User: The target is an archaeal SseB family protein, and the binder is a 77-residue minibinder.

Target: MDETTLKEWIINFVKNKDLMYRKLVSYEEAEKTVLFHFKDKDQAYFILPQLNQSIFLLIKEDGQKTIVCLASRDNLKFLIDNWSSFSVVNDLNFVFVSVQTNKRWIINPGVHSKICDDDSLVFGLESMYSATFES

Starting binder: DEEEEEEDAEDEWDLEDQLENLKQFRRYVKRELRAAAGSGDEEERRKYEKLLKRLEKWIRYLEERLEEVIRRRRRRQ

How does the binder sit?

Reply: Two helices meet the target. On helix 1, W13 lies against target K17 and Y21, D17 and E20 pair with target K17 and R104, and F25 touches target H112, C116 and M128. On helix 2, Y48 rests on target F123, and W58 on target K114 and I115. All structures and outcomes here are computed, not measured. Each variant is compared with the parent, the best design so far.

User: What does F25→H do?

Reply: F25 starts against target H112, C116 and M128. The swap is predicted to be beneficial and gives the new parent. H25 hydrogen-bonds to target S127 and the M128 backbone, while binder Y28 gains target S135. Histidine probably suits this spot by combining a flat ring with polar atoms.

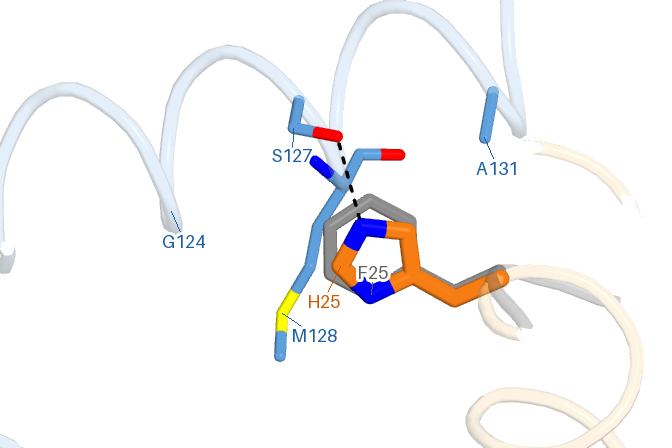
F25→H near target S127 and M128, with the old side chain gray, the new one orange and target residues blue. Only one of the repeated predictions is pictured each time, with dashes for its possible hydrogen bonds; the discussion ignores those that don't recur across predictions.

User: What about D17→E, K50→R, L51→K and R73→M?

Reply: D17 pairs with target K17 and R104, K50 with target D117 and D119. L51 now touches target F123, and R73 has no lasting contact. The variant ranks worse and cannot be placed reliably, so no single swap can be blamed.

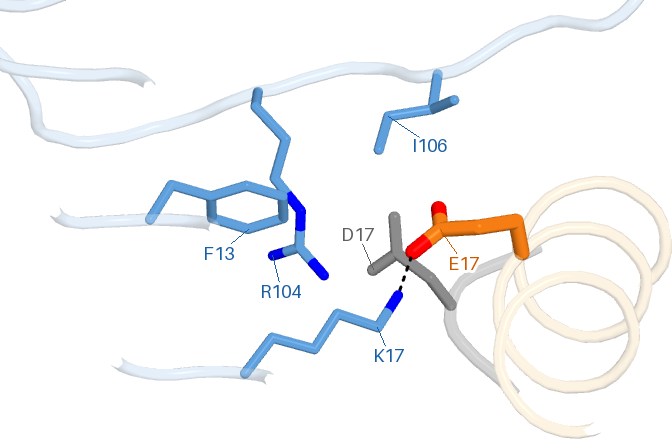
D17→E near target K17, R104 and I106.

User: And L51→H alone?

Reply: This replaces the helix 2 leucine on target F123. It is predicted to be deleterious, leaving the binder's position uncertain. A rigid ring may fit poorly here, though no contacts confirm that.

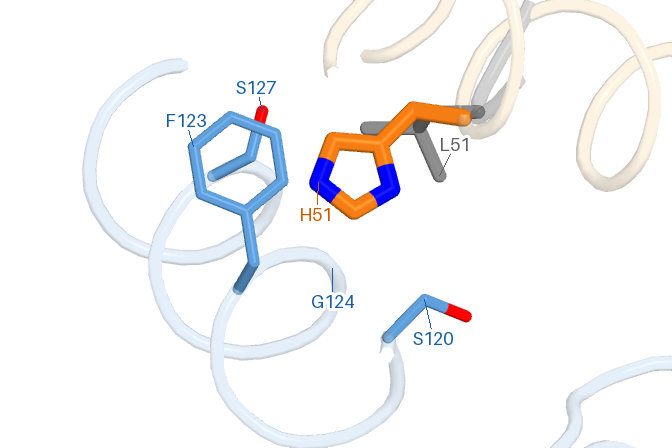
L51→H near target S120, F123 and S127.

User: R73→L?

Reply: R73, late in helix 2, has no regular target partner. The swap is predicted to be neutral and is not kept. Leucine finds no partner either, presumably being too far away.

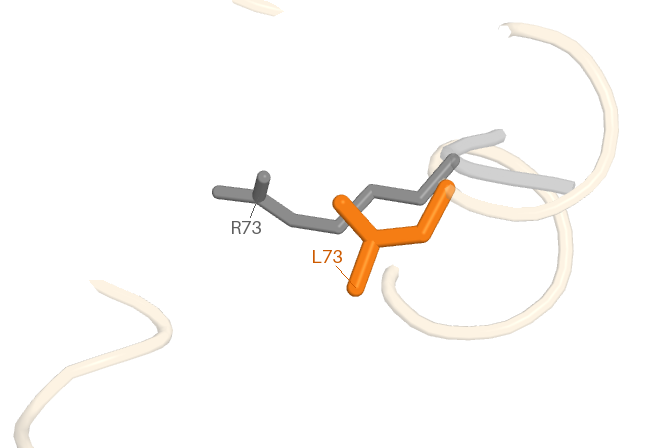
R73→L, with no target residue close enough to draw.

User: How do A9→I, E16→Q, L51→H and R54→Y fare?

Reply: A9 is free in this parent, E16 hydrogen-bonds to target Y21, L51 touches target F123, and R54 contacts target C116, D117 and S120. The set ranks worse, with no dependable placement. L51→H, already unfavorable alone, may be enough to explain it.

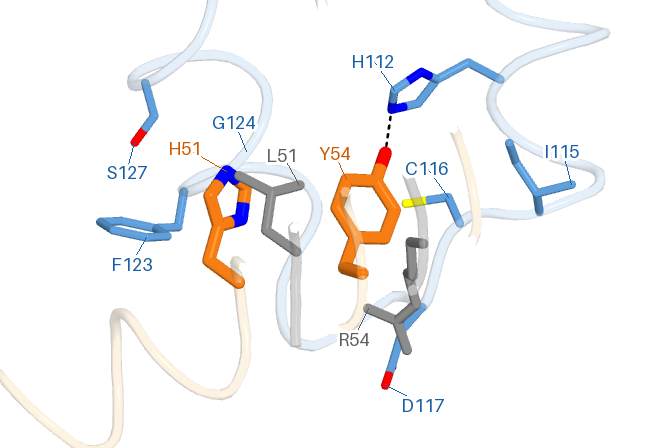
R54→Y and L51→H near target C116, D117 and F123.

User: Q24→R, L51→E, R54→V and L55→T?

Reply: Q24 hydrogen-bonds to the target A131 backbone, L51 rests on target F123, R54 pairs with target D117, and L55 is unengaged. This variant ranks better and becomes the parent. E51 keeps F123, R24 grazes A131, V54 brushes target C116 and S120, and T55 stays free. The contacts don't explain the gain, but the R54 salt bridge appears dispensable.

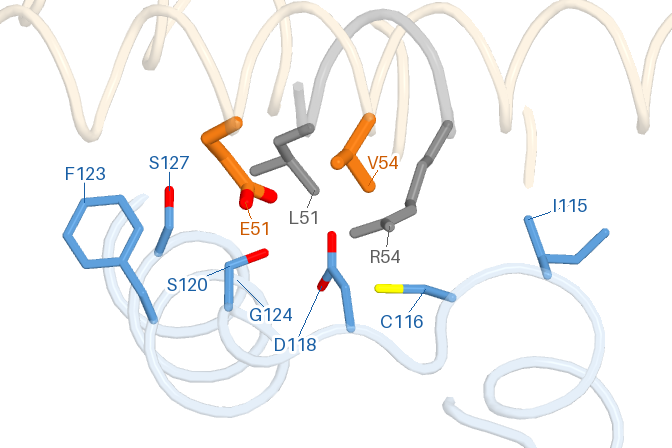
R54→V and L51→E near target C116, S120 and F123.

User: What happens with D17→I and Y48→Q?

Reply: D17 forms a salt bridge with target R104, and Y48 leans on target F123. The pair is predicted to be strongly deleterious, and no clear binding mode emerges. Removing a polar contact from one helix and an aromatic contact from the other may loosen both.

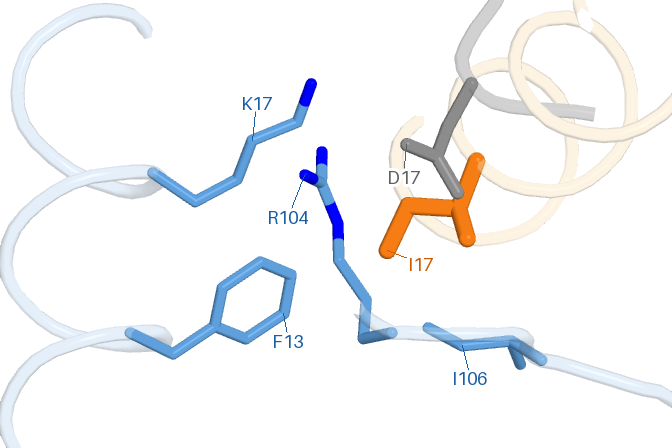
D17→I near target K17, R104 and I106.

User: A9→G, E10→K, N21→W and Y28→R?

Reply: Along helix 1, A9 grazes target Y21, E10 pairs with target K41, N21 skims target R104 and I106, and Y28 covers target S130, A131 and S135. The result ranks far worse, and its placement is unresolved. Repulsion from K41, crowding by tryptophan or the lost tyrosine could each contribute.

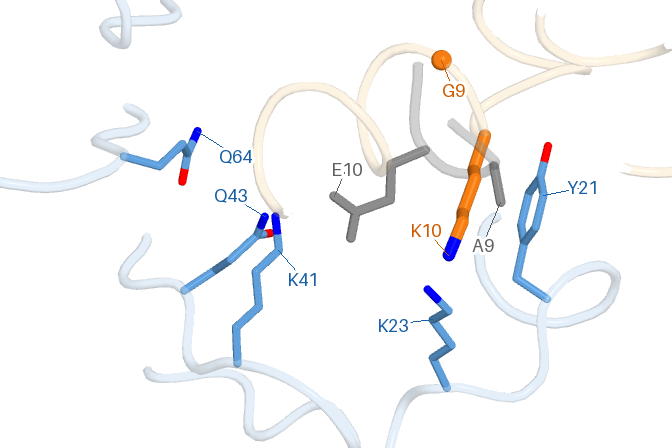
E10→K and A9→G near target Y21 and K41.

User: How about D14→Q and Q18→N?

Reply: On helix 1, D14 pairs with target K17, while Q18 has no consistent contact. Together the swaps are predicted to be beneficial, and both carry forward. Q14 lightly touches target Y45 and N93, and N18 target I106. Such faint contacts offer no clear reason.

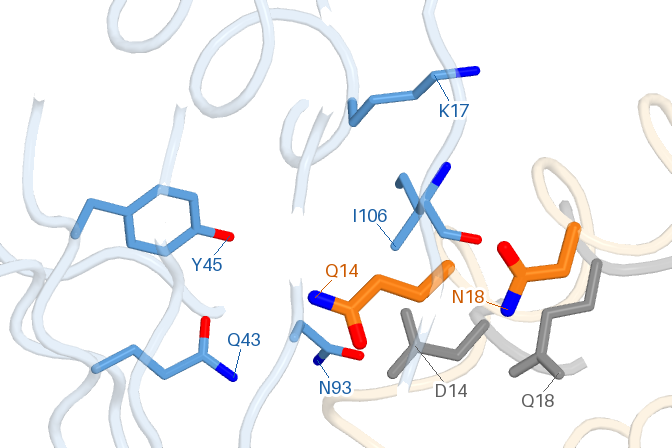
D14→Q and Q18→N near target K17, N93 and I106.

User: E6→R, E12→W, Y28→F and K57→Y?

Reply: E6 touches target D40, E12 target Y21, Y28 target S130, A131 and S135, and K57 target I115. This combination ranks worse. W12 and Y57 keep those partners, but R6 loses D40, F28 loses S130, and binder W13 leaves Y21. The tyrosine hydroxyl may suit its serine-rich surroundings, though that swap isn't isolated.

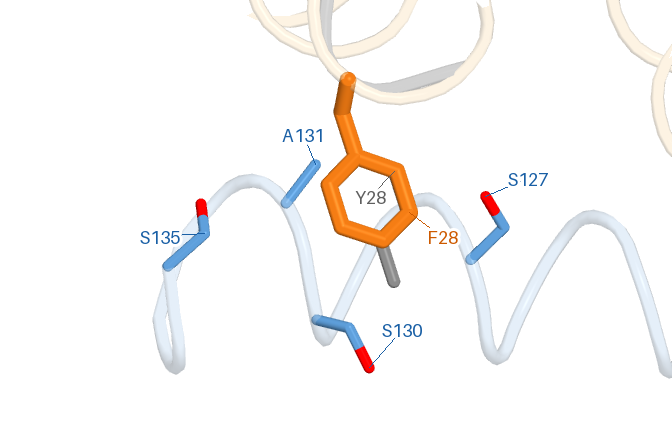
Y28→F near target S130, A131 and S135.

User: What of E44→D, K50→R and E51→R?

Reply: On helix 2, E44 is free, K50 pairs with target D117 and D119, and E51 lies on target F123. The prediction is strongly deleterious, with no trustworthy arrangement. Two bulky arginines may crowd this stretch despite the target's nearby acids.

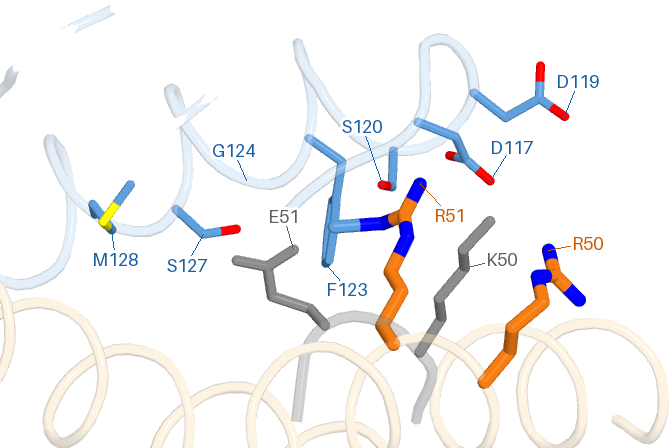
E51→R and K50→R near target D117, D119 and F123.

User: W13→E, N21→D and E44→L?

Reply: W13 lies on target F13, K17 and Y21, N21 barely reaches target R104 through I106, and E44 has no partner. The variant ranks better and takes over as parent. E13 keeps only Y21, but D21 pairs with R104, touches target W105 and hydrogen-bonds to the I106 backbone. L44 joins target F123. The new charge pair and hydrophobic contact plausibly outweigh the lost ring.

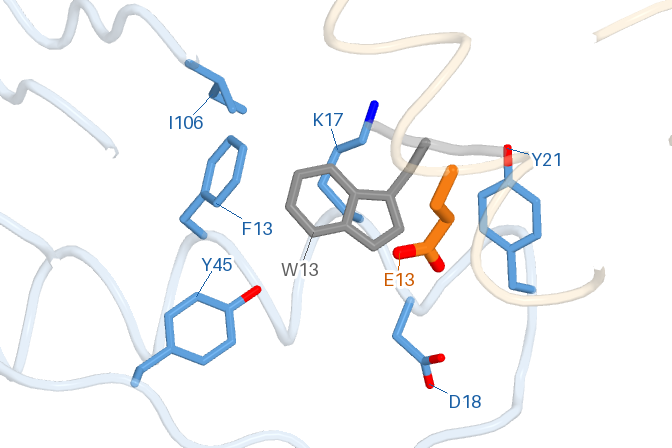
W13→E near target F13, K17 and Y21.

User: And E42→A with Y48→R?

Reply: E42 makes no lasting contact, whereas Y48 sits on target F123. These swaps are predicted to be strongly deleterious. Neither new residue engages the target, the binder shifts, and E20 loses its salt bridge to target R104. Since Y48→Q also appears in a much poorer variant, the ring probably helps seat helix 2.

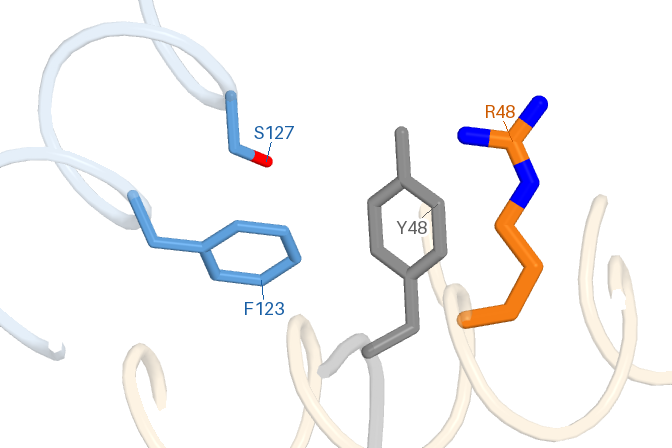
Y48→R near target F123 and S127.

User: D17→N and K47→R?

Reply: D17 pairs with target K17 and R104 and touches target I106, while K47 rests on target F123. The pair ranks worse. N17 keeps I106 and hydrogen-bonds to K17, and R47 keeps F123. The cost could lie in the lost salt bridges or the bulkier arginine.

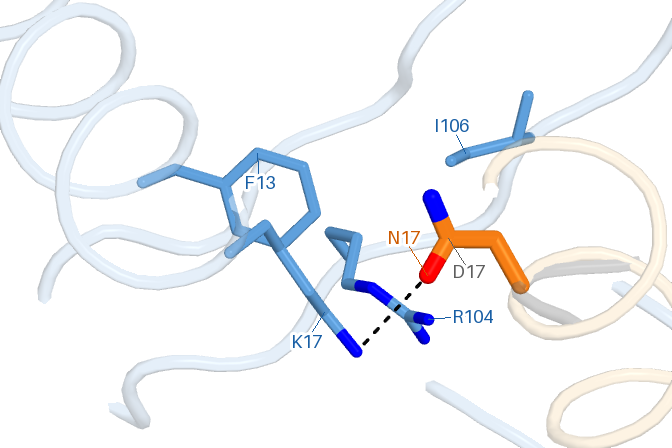
D17→N near target K17, R104 and I106.

User: E10→D and Y61→K?

Reply: E10 touches target K41, and Y61, on helix 2, touches target I115. The predicted effect is deleterious. D10 gains a salt bridge to K41 and a hydrogen bond to target Q64, but K61 loses I115. That hydrophobic contact may matter more than the polar additions.

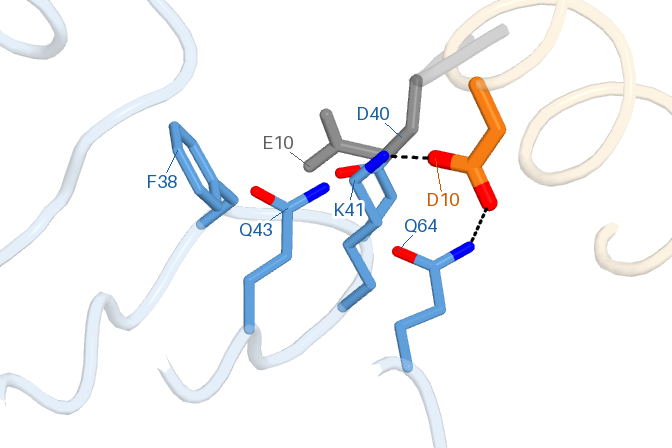
E10→D near target K41 and Q64.

User: What comes of E10→W, Q14→K, R24→E and E51→D?

Reply: E10 touches target K41, Q14 and R24 hydrogen-bond to target N93 and T132 respectively, and E51 skims the area around target F123. This set ranks far worse. The binder moves: W10 lands on target V111 and K114, K14 reaches target T66, E24 loses contact, and D51 meets F123 and target S127. Binder L44 and Y48 both leave F123, a loss the new contacts apparently cannot offset.

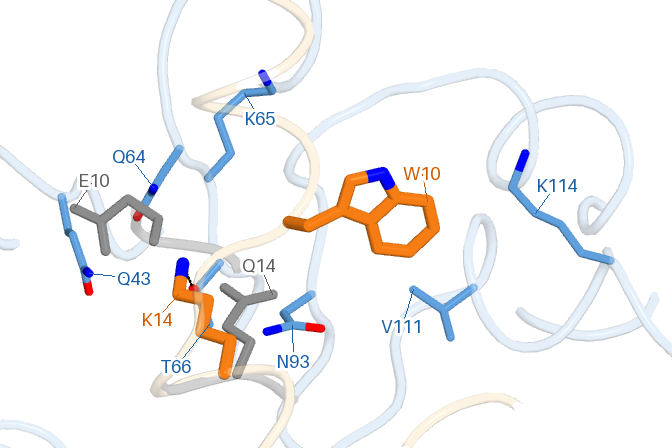
E10→W and Q14→K near target T66, V111 and K114.

User: E20→K, R31→I, K47→E and E51→D?

Reply: E20 pairs with target R104, R31 grazes target S135, K47 lies on target F123, and E51 brushes it. The swaps are predicted to be strongly deleterious, leaving no settled position. K20 could repel R104, and E47 adds negative charge near an acidic part of the target.

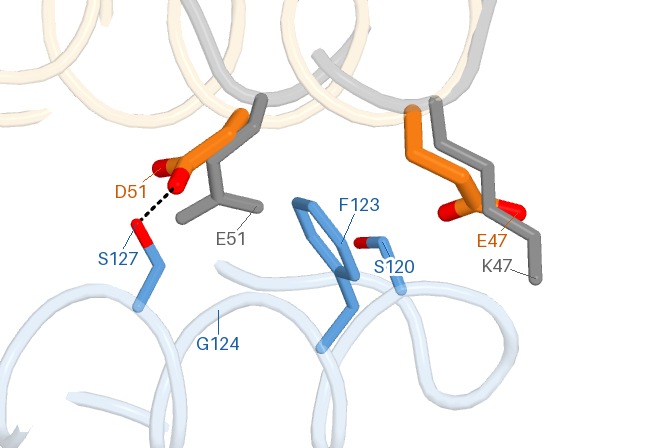
E51→D and K47→E near target S120, F123 and S127.

User: E6→I, D17→N, V54→F and W58→F?

Reply: E6 is free in this parent, D17 pairs with target K17 and R104, V54 just reaches target C116, and W58 covers target V111, H112 and I115. The variant ranks better, and all four swaps are kept. F54 spreads across H112, I115, C116 and target M128, while F58 retains the tryptophan's partners. I6 stays free, N17 hydrogen-bonds to K17, and binder E20 gains a salt bridge to K17. Filling the hydrophobic patch at 54 is the likeliest benefit, particularly as D17→N earlier belonged to a poorer variant.

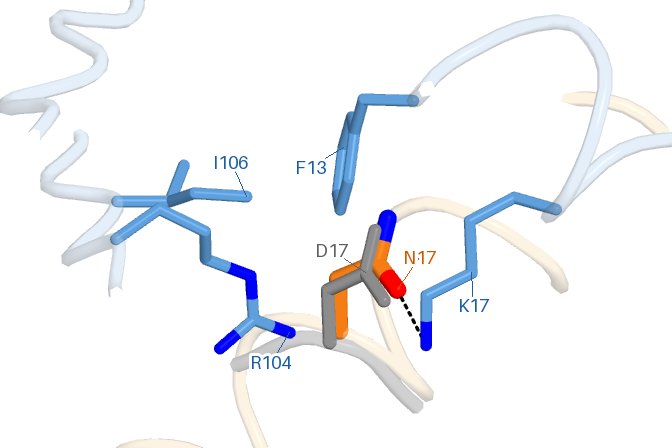
D17→N beside target F13, K17, R104 and I106.

User: Which design is best overall?

Reply: That variant, which ranks far better than the start and has a confidently predicted interface.

Final binder: DEEEEIEDAEDEEQLENNLEDLKRHRRYVKRELRAAAGSGDEELRRKYEKELKFTEKFIRYLEERLEEVIRRRRRRQ

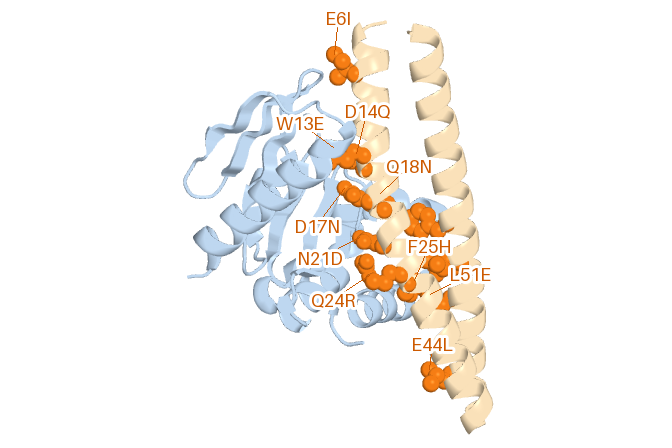
The final complex, with the target pale blue, the binder pale orange and changed side chains as orange spheres.

User: What does this target want from a binder?

Reply: On helix 1, the predictions favor acids at 20 and 21 facing target R104, and a polar residue at 17 beside target K17. They also favor histidine at 25 for target S127 and M128, with R24 and Y28 along target S130 to S135.

On helix 2, they favor covering two hydrophobic patches. Binder L44, K47, Y48 and E51 surround target F123, while aromatic rings at 54, 58 and 61 cover the area around target I115. Between the patches, K50 pairs with target D119.

The predictions argue against histidine at 51, replacing the rings at 48 or 61 with polar side chains, arginine at 50, and lysine at 10 or 20 opposite the target's positive charges. Only F25→H, L51→H and R73→L are isolated, so the other preferences are inferred from grouped swaps.